A largely nonpolar helical surface, bordered by strands and loops bearing charged groups, posed a mixed chemical problem: a binder had to cover hydrocarbon while accommodating the polar atoms around it. The target was a Cupin 2 domain-containing protein from Gammaproteobacteria, possibly a single domain of it, and the binder was a 64-residue miniprotein. All structures were computed, and every effect on binding was predicted from an interface score rather than measured.

Target sequence: MDAGALARQRTQRLRASDLIFRYGGDEFIAACVRLLVMKPMHNLFDKVDIPTGGERVDTLLSHRNLVIERIVSGTDIQPKDYVQPQDEWVILLRGGADMDIAGKPATLVPGDPVFLPAGTPHRVERCEPGTLWLAVHLFPEKP

Starting binder: QTYDERLDEYFDASMINVEGMSPEAHKYIKEEAKKYAKENGLDDVEFQKLAYEAKRLYEQLKNQ

In silico complex, binder last:
């Protein structure tokens, strides 16, 4: 008992692993499918309660290769590296953030857009709790 | 390249830099996503969106 025991000692890994194996992968995938369902929203600035940790993401539109989301940043955002296979255009609507985009620092204020072509590494260094984002994802179409 | 091989690539690309995901969990979730895709006739774009949501949900659970 070595690698497995060490992995189980990490609380977050153990909880994520437990949920996947307790629910089964089919239940996990079913939850993912439900997250793609559009939520009715009259105004992007409505119902912007600040989540505890992490972020809240609401799918505003899922159509063909396009997904549009509203993101509300929570408290205790930890810097994390991201890279993704889809293009993303995102705009900060309220709050503020510091990013590193392919090694270049950027400070974002309301109204500032960012374009993240597929495969562009980026990191959110700091994000004010309650920061509101509108994100547009464009997935590659099959040739 | 076959449909099955493309689904592997899409899922793997979506999961780049996902911290704390064991190889066993990665494979398990991938095979379940591919099974869903085949049973429901998902096209390439629909599967890429599903793989994105799988990454997002896994990361959400990691933060709890």
């Amino acid at each position: 008992m070595d690698a497995g025991a060490l992995a189980r000692q990490r609380t977050q890994r153990l909880r994520a692993s437990d949920l996947i194996f307790r629910y089964g992968g089919d239940e996990f995938i079913a939850a993912c499918v439900r997250l793609l369902v559009m939520k009715p929203m009259h105004n992007l600035f409505d119902k912007v309660d600040i989540p505890t940790g992490g972020e809240r993401v609401d799918t505003l539109l899922s159509h063909r290769n396009l997904v549009i989301e509203r993101i509300v940043s929570g408290t205790d955002i930890q810097p994390k590296d991201y890279v993704q296979p889809q293009d993303e255009w995102v705009i900060l609507l309220r709050g503020g953030a510091d990013m590193d985009i392919a090694g270049k620092p950027a400070t974002l204020v309301p109204g500032d857009p960012v374009f993240l072509p597929a495969g562009t590494p980026h990191r959110v260094e700091r994000c004010e709790p309650g920061t509101l984002w509108l994100a547009v994802h464009l997935f590659p179409e099959k040739p | 390249q076959t449909y099955d091989e493309r689904l592997d690539e899409y899922f793997d690309a979506s999961m780049i830099n996902v911290e704390g995901m064991s190889p066993e969990a990665h494979k398990y979730i991938k095979e379940e996503a591919k099974k869903y895709a085949k049973e429901n006739g998902l096209d390439d774009v629909e599967f890429q969106k599903l793989a994105y949501e799988a990454k997002r949900l896994y990361e959400q659970l990691k933060n709890q």

Each round made replacements in the template, the best binder so far, and was compared with it.

Round 1 introduced Asp44Phe/Leu50Val into the binder's third helix, where Asp44 had touched target Lys142 and Leu50 had rested on target Ile29 and Cys32. The modelled interface deteriorated sharply. No reliable binding pose emerged, so neither replacement could be singled out.

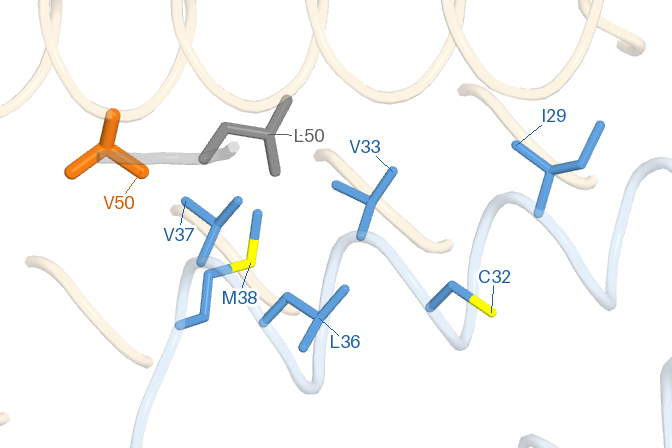
Leu50Val near target Ile29 and Cys32, with the old side chain gray, the new one orange and target residues blue. These views use one predicted model apiece and draw its polar contacts as dashes; the description keeps to bonds found in a majority of the models.

Round 2 tested Tyr52Ser/Arg56Phe. Tyr52 had hydrogen-bonded to target Glu69 and His137 and lain against Phe139, while Arg56 had touched target Val57 and formed a salt bridge with Glu69. The variant was far inferior by the score and could not be placed with confidence. Removing both partners of the Glu69 carboxylate was a plausible cause.

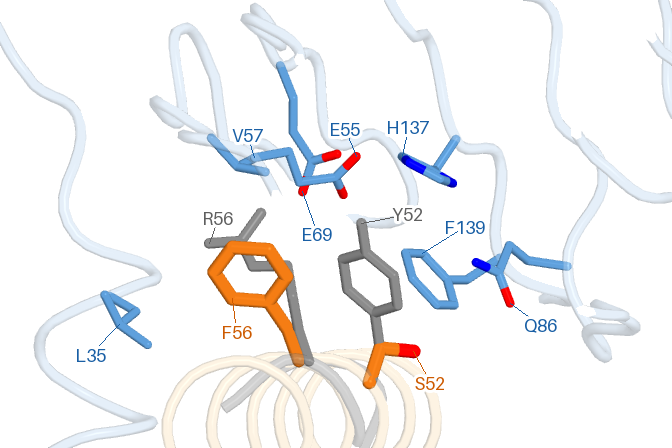
Tyr52Ser/Arg56Phe, laid onto the earlier pose, with target Glu69, His137 and Phe139.

Round 3 brought Ile29Trp/Leu57Phe. Binder Ile29 had contacted target Ile20 and Phe28, and Leu57 had met target Phe28, Ala31, Cys32 and Leu35. The modelled interface improved, and the variant became the template. Both rings kept those partners and reached target Tyr23, with Trp29 also touching Gly24. Broader coverage of this nonpolar patch probably helped, although the round did not separate the two contributions.

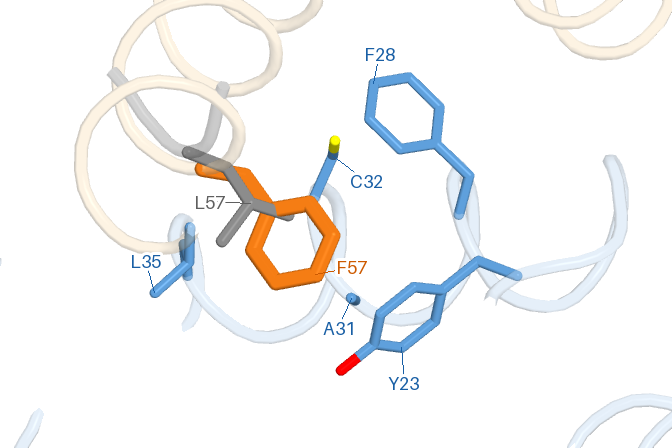
Leu57Phe among target Tyr23, Phe28, Ala31, Cys32 and Leu35.

In round 4, Tyr28Trp enlarged a residue that had touched target Ile20 and Gly25 and hydrogen-bonded to the Gly25 backbone. The score was essentially unchanged, and the template stayed. Trp28 reached target Tyr23, Gly24 and Phe28 but gave up Ile20 and the hydrogen bond, apparently an even trade.

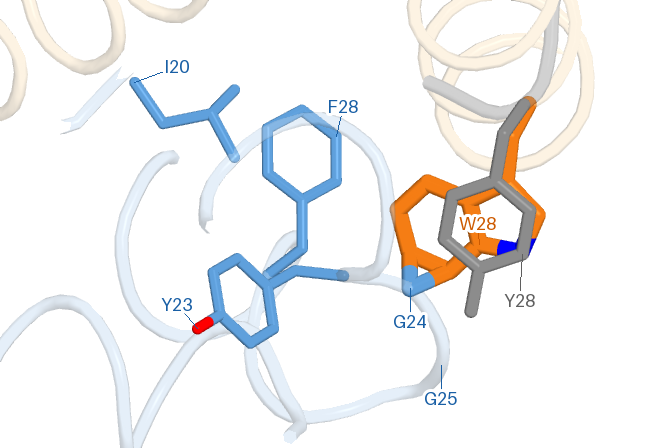
Tyr28Trp beside target Ile20, Tyr23, Gly25 and Phe28.

Round 5 combined Glu53Met/Phe57Leu. Glu53 had lain against target Cys32, Leu35 and Leu36, close to the like charge of Glu69, and Phe57 had spanned the target helix and Tyr23. This variant was superior by the score and was carried forward. Met53 kept the three nonpolar partners, while the restored Leu57 lost Tyr23. A neutral, flexible side chain likely suited position 53 by avoiding both charge burial and repulsion, though it was not tested alone.

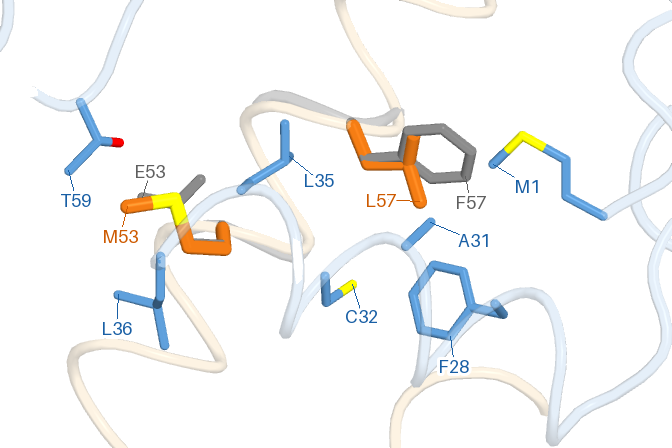
Glu53Met/Phe57Leu against target Phe28, Cys32, Leu35 and Leu36.

Round 6 applied Glu32Ser to a side chain that had touched target Gly25 and Ile29 near the acidic Asp26. The modelled interface held level, and Glu32 was retained. Ser32 touched only target Phe28, so relief from repulsion may have offset the lost packing.

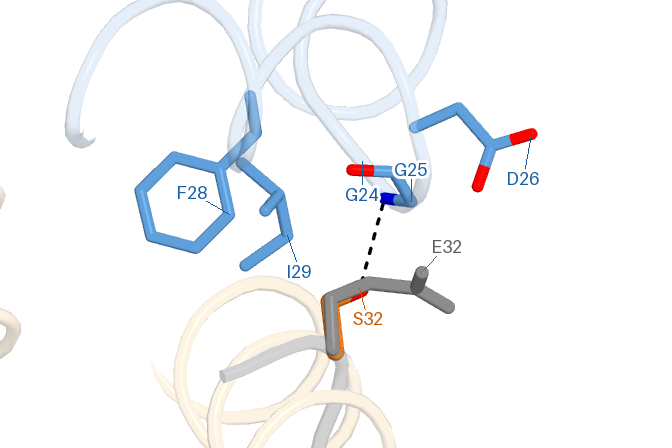
Glu32Ser near target Gly25, Asp26, Phe28 and Ile29.

Arg6His/Ser22Met followed in round 7. Arg6 had rested on target Pro143, whereas the loop residue Ser22 had no lasting target contact. The variant proved inferior by the score. His6 merely grazed target Lys142, and Met22 found no stable partner. Shorter reach at position 6 may have mattered, but these sparse contacts explained little.

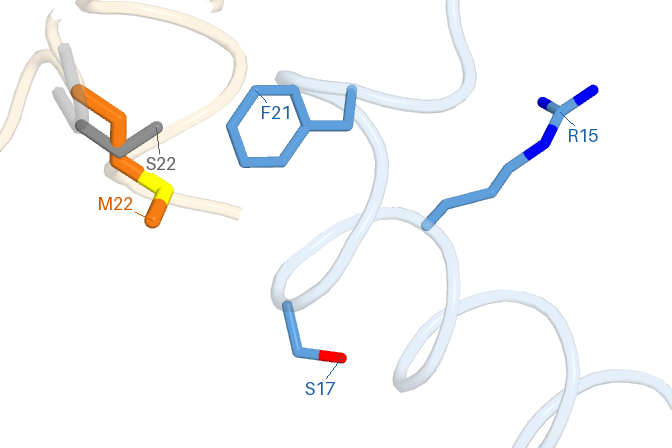
Ser22Met with target Arg15, Ser17 and Phe21.

Round 8 made the single replacement Ala25Leu in the second helix, where alanine had only brushed target Ile20. The modelled interface improved, giving a new template. Leu25 settled against target Leu19 and Ile20, and binder Trp29 gained packing and a backbone hydrogen bond with target Tyr23. Although a few contacts elsewhere lapsed, the larger aliphatic group seemed to fill spare space and help seat this helix.

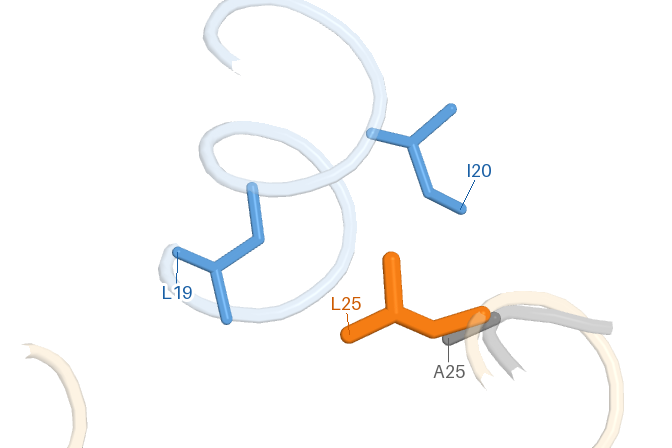
Ala25Leu beside target Leu19 and Ile20.

Round 9 paired Leu25Glu/Arg56Lys. Leu25 had covered target Leu19 and Ile20, and Arg56 had linked the target's Val57 backbone, Thr59 and Glu69 through hydrogen bonds and a salt bridge. The modelled interface deteriorated. Glu25 bonded to the target's Leu19 backbone but approached the like-charged Asp18, Lys56 turned to target Glu55, and Trp29 lost its hold on Tyr23. Either repulsion or the loss of arginine's multiple bonds could have been responsible.

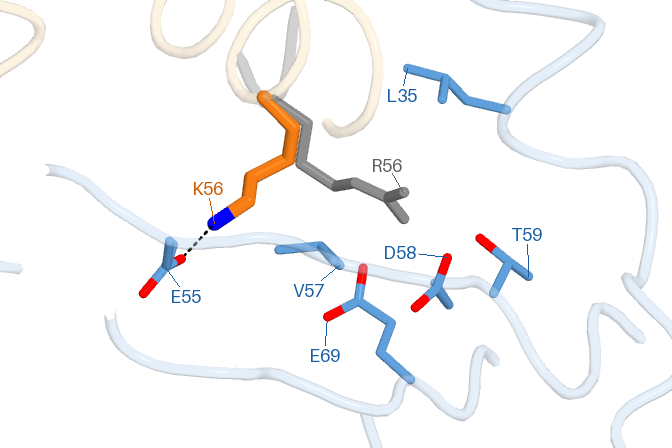
Arg56Lys near target Glu55, Val57, Thr59 and Glu69.

In round 10, Ile16Val/Lys55Arg altered two neighbours of target Val83, which Ile16 had pressed against and Lys55 had scarcely reached. The score hardly moved, and the template stood. Val16 preserved the contact and Arg55 only skimmed target Tyr82 and Val83, suggesting that this edge tolerated conservative changes.

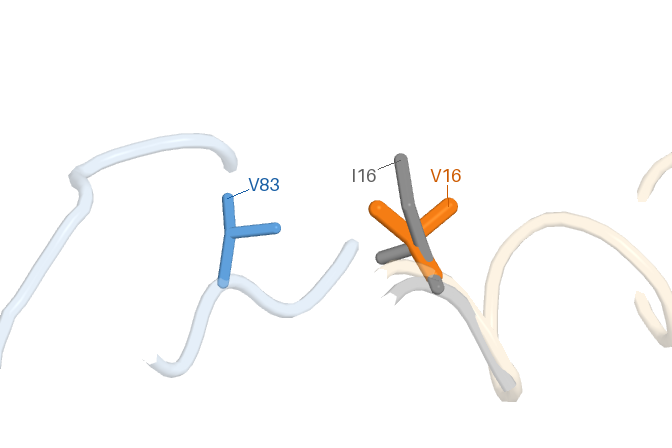
Ile16Val next to target Val83.

Round 11 examined Glu32Asn, the glutamate by then lying on target Gly25 and Phe28. The result was far inferior by the score. The pose shifted, Asn32 just grazed target Asp26, and binder Tyr28 and Trp29 both lost their hydrogen bonds to the target backbone. Since serine had been tolerated, loss of length or charge alone did not explain this.

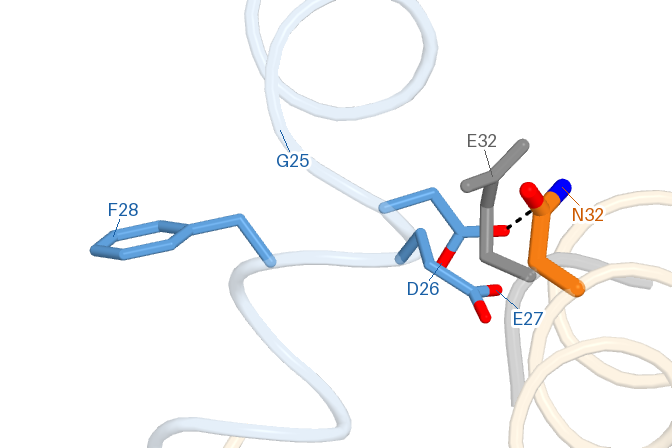
Glu32Asn with target Gly25, Asp26 and Phe28.

Round 12 tried Ala13Ile/Ala33Phe. Ala13 had touched target Pro85, and Ala33 had been at the fringe of target Phe28 and Ile29. The modelled interface deteriorated. Ile13 kept Pro85 and Phe33 met target Phe28, Ile29 and Cys32, but Trp29 was parted from Tyr23. Added bulk at either site may have displaced better contacts.

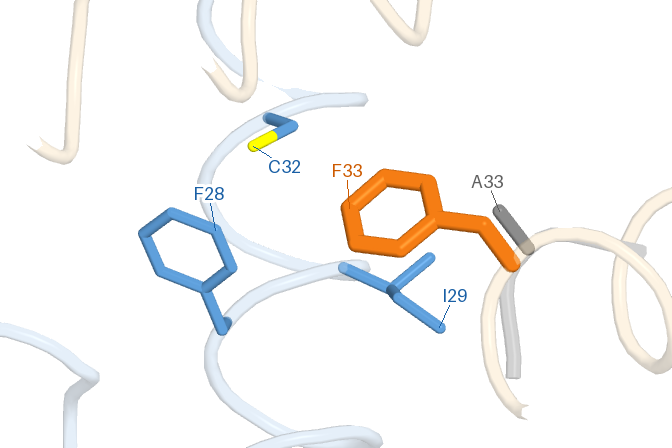
Ala33Phe against target Phe28, Ile29 and Cys32.

Round 13 introduced Leu25Met/Lys49Tyr. Leu25 had contacted target Leu19 and Ile20, while Lys49 had run along target Leu36, Val67 and Phe139 to hydrogen-bond with Ser62 and the Arg64 backbone. The variant scored far below the template, with no dependable pose. A rigid ring may have been unable to replace lysine's slender chain and charged tip, though Met25 could also have contributed.

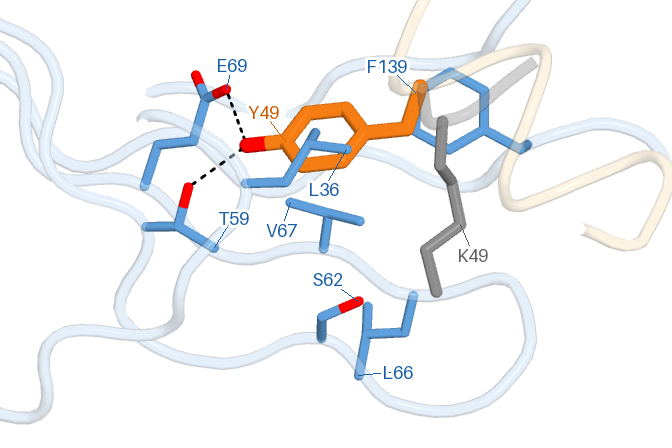
Lys49Tyr among target Leu36, Ser62, Val67 and Phe139.

In round 14, Glu32His again replaced the glutamate lying on target Gly25 and Phe28. It was inferior by the score. His32 kept both partners, yet the backbone hydrogen bonds of binder Tyr28 and Trp29 disappeared, as with asparagine. The cost therefore seemed to arise through its neighbours.

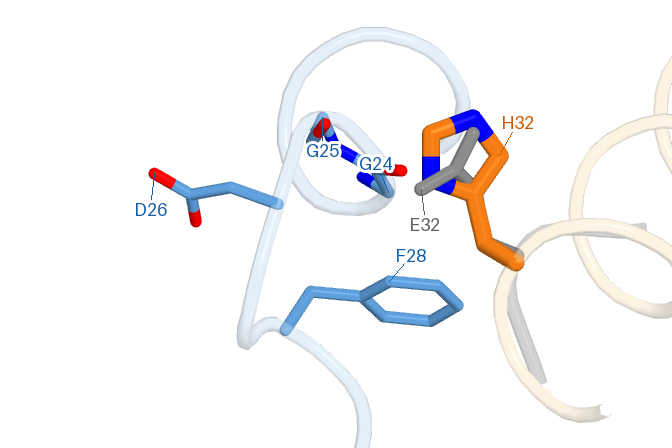
Glu32His near target Gly25, Asp26 and Phe28.

Round 15 shortened two acids with Glu24Asp/Glu32Asp. Glu24 had brushed target Ile20, and Glu32 had contacted target Gly25 and Phe28. The modelled interface was comparable, and the template was kept. Asp24 remained marginal, while Asp32 touched Phe28 and bonded to the Gly25 backbone, perhaps compensating for the bond that binder Tyr28 lost there. The Trp29 bond survived.

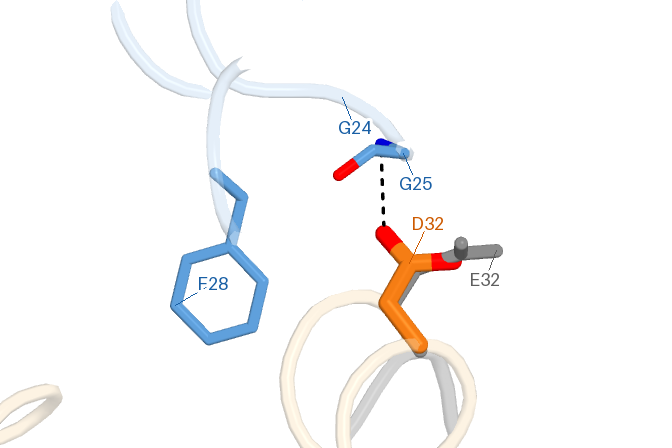
Glu32Asp beside target Gly24, Gly25 and Phe28.

Round 16 tested Leu57Phe alone, where leucine had been touching target Tyr23, Phe28 and Ala31. The score showed no appreciable change, so leucine stayed. Phe57 met the same three residues. This equivalence suggested that Trp29 and Met53 had driven the gains of rounds 3 and 5, although the background had since changed.

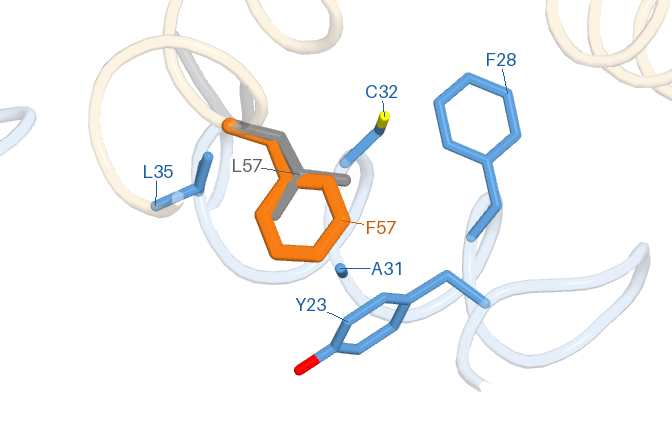
Leu57Phe with target Tyr23, Phe28 and Ala31.

In round 17, Lys62Ala removed a positive charge near target Lys80. The modelled interface was little affected, and the replacement was not adopted. Ala62 made no persistent contact, and the repulsion had probably been weak at this periphery.

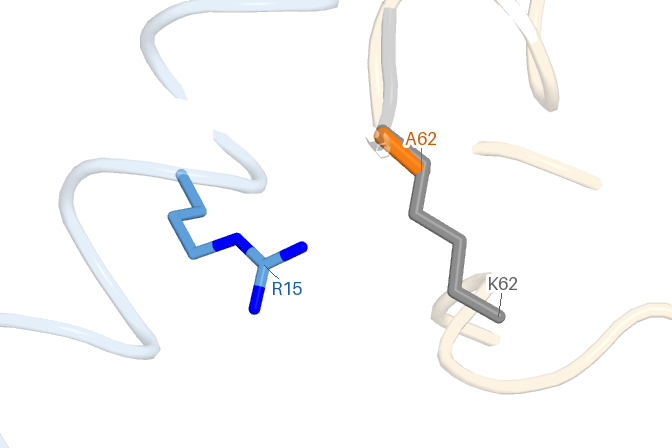
Lys62Ala with target Arg15.

The best design was the round 8 template, carrying Ala25Leu/Ile29Trp/Glu53Met. It was far superior to the starting binder by the score, and its interface was predicted with confidence.

Final binder: QTYDERLDEYFDASMINVEGMSPELHKYWKEEAKKYAKENGLDDVEFQKLAYMAKRLYEQLKNQ

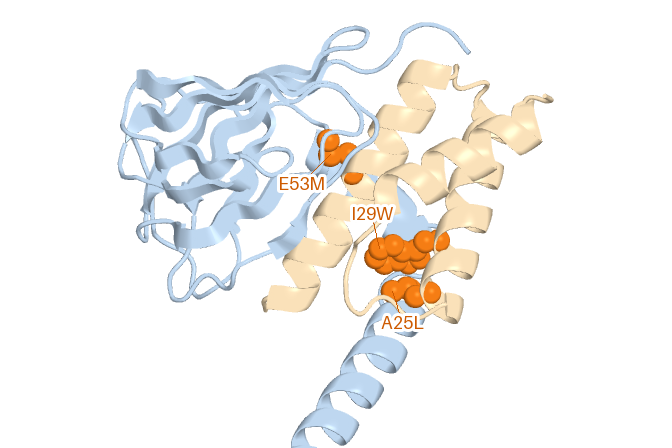
The final complex, with the target pale blue, the binder pale orange and side chains differing from the start as orange spheres.

Overall, the predictions favored nonpolar coverage of the target's helical face: leucine at binder position 25 against Leu19 and Ile20, tryptophan at 29 against Tyr23 and Phe28, methionine at 53 against Cys32, Leu35 and Leu36, and leucine or phenylalanine at 57. They also favored retaining binder Lys49, bonded to target Ser62 and the Arg64 backbone, and Tyr52 and Arg56 around target Glu69, although these were changed only in paired replacements. Binder position 28 accepted tyrosine or tryptophan, and position 32 accepted glutamate, aspartate or serine but not asparagine or histidine. The models argued against combinations that put an acid at 25, added bulk at 13 and 33, or altered 44 and 50 together, and against changes that broke the hydrogen bond from binder Trp29 to the target's Tyr23 backbone.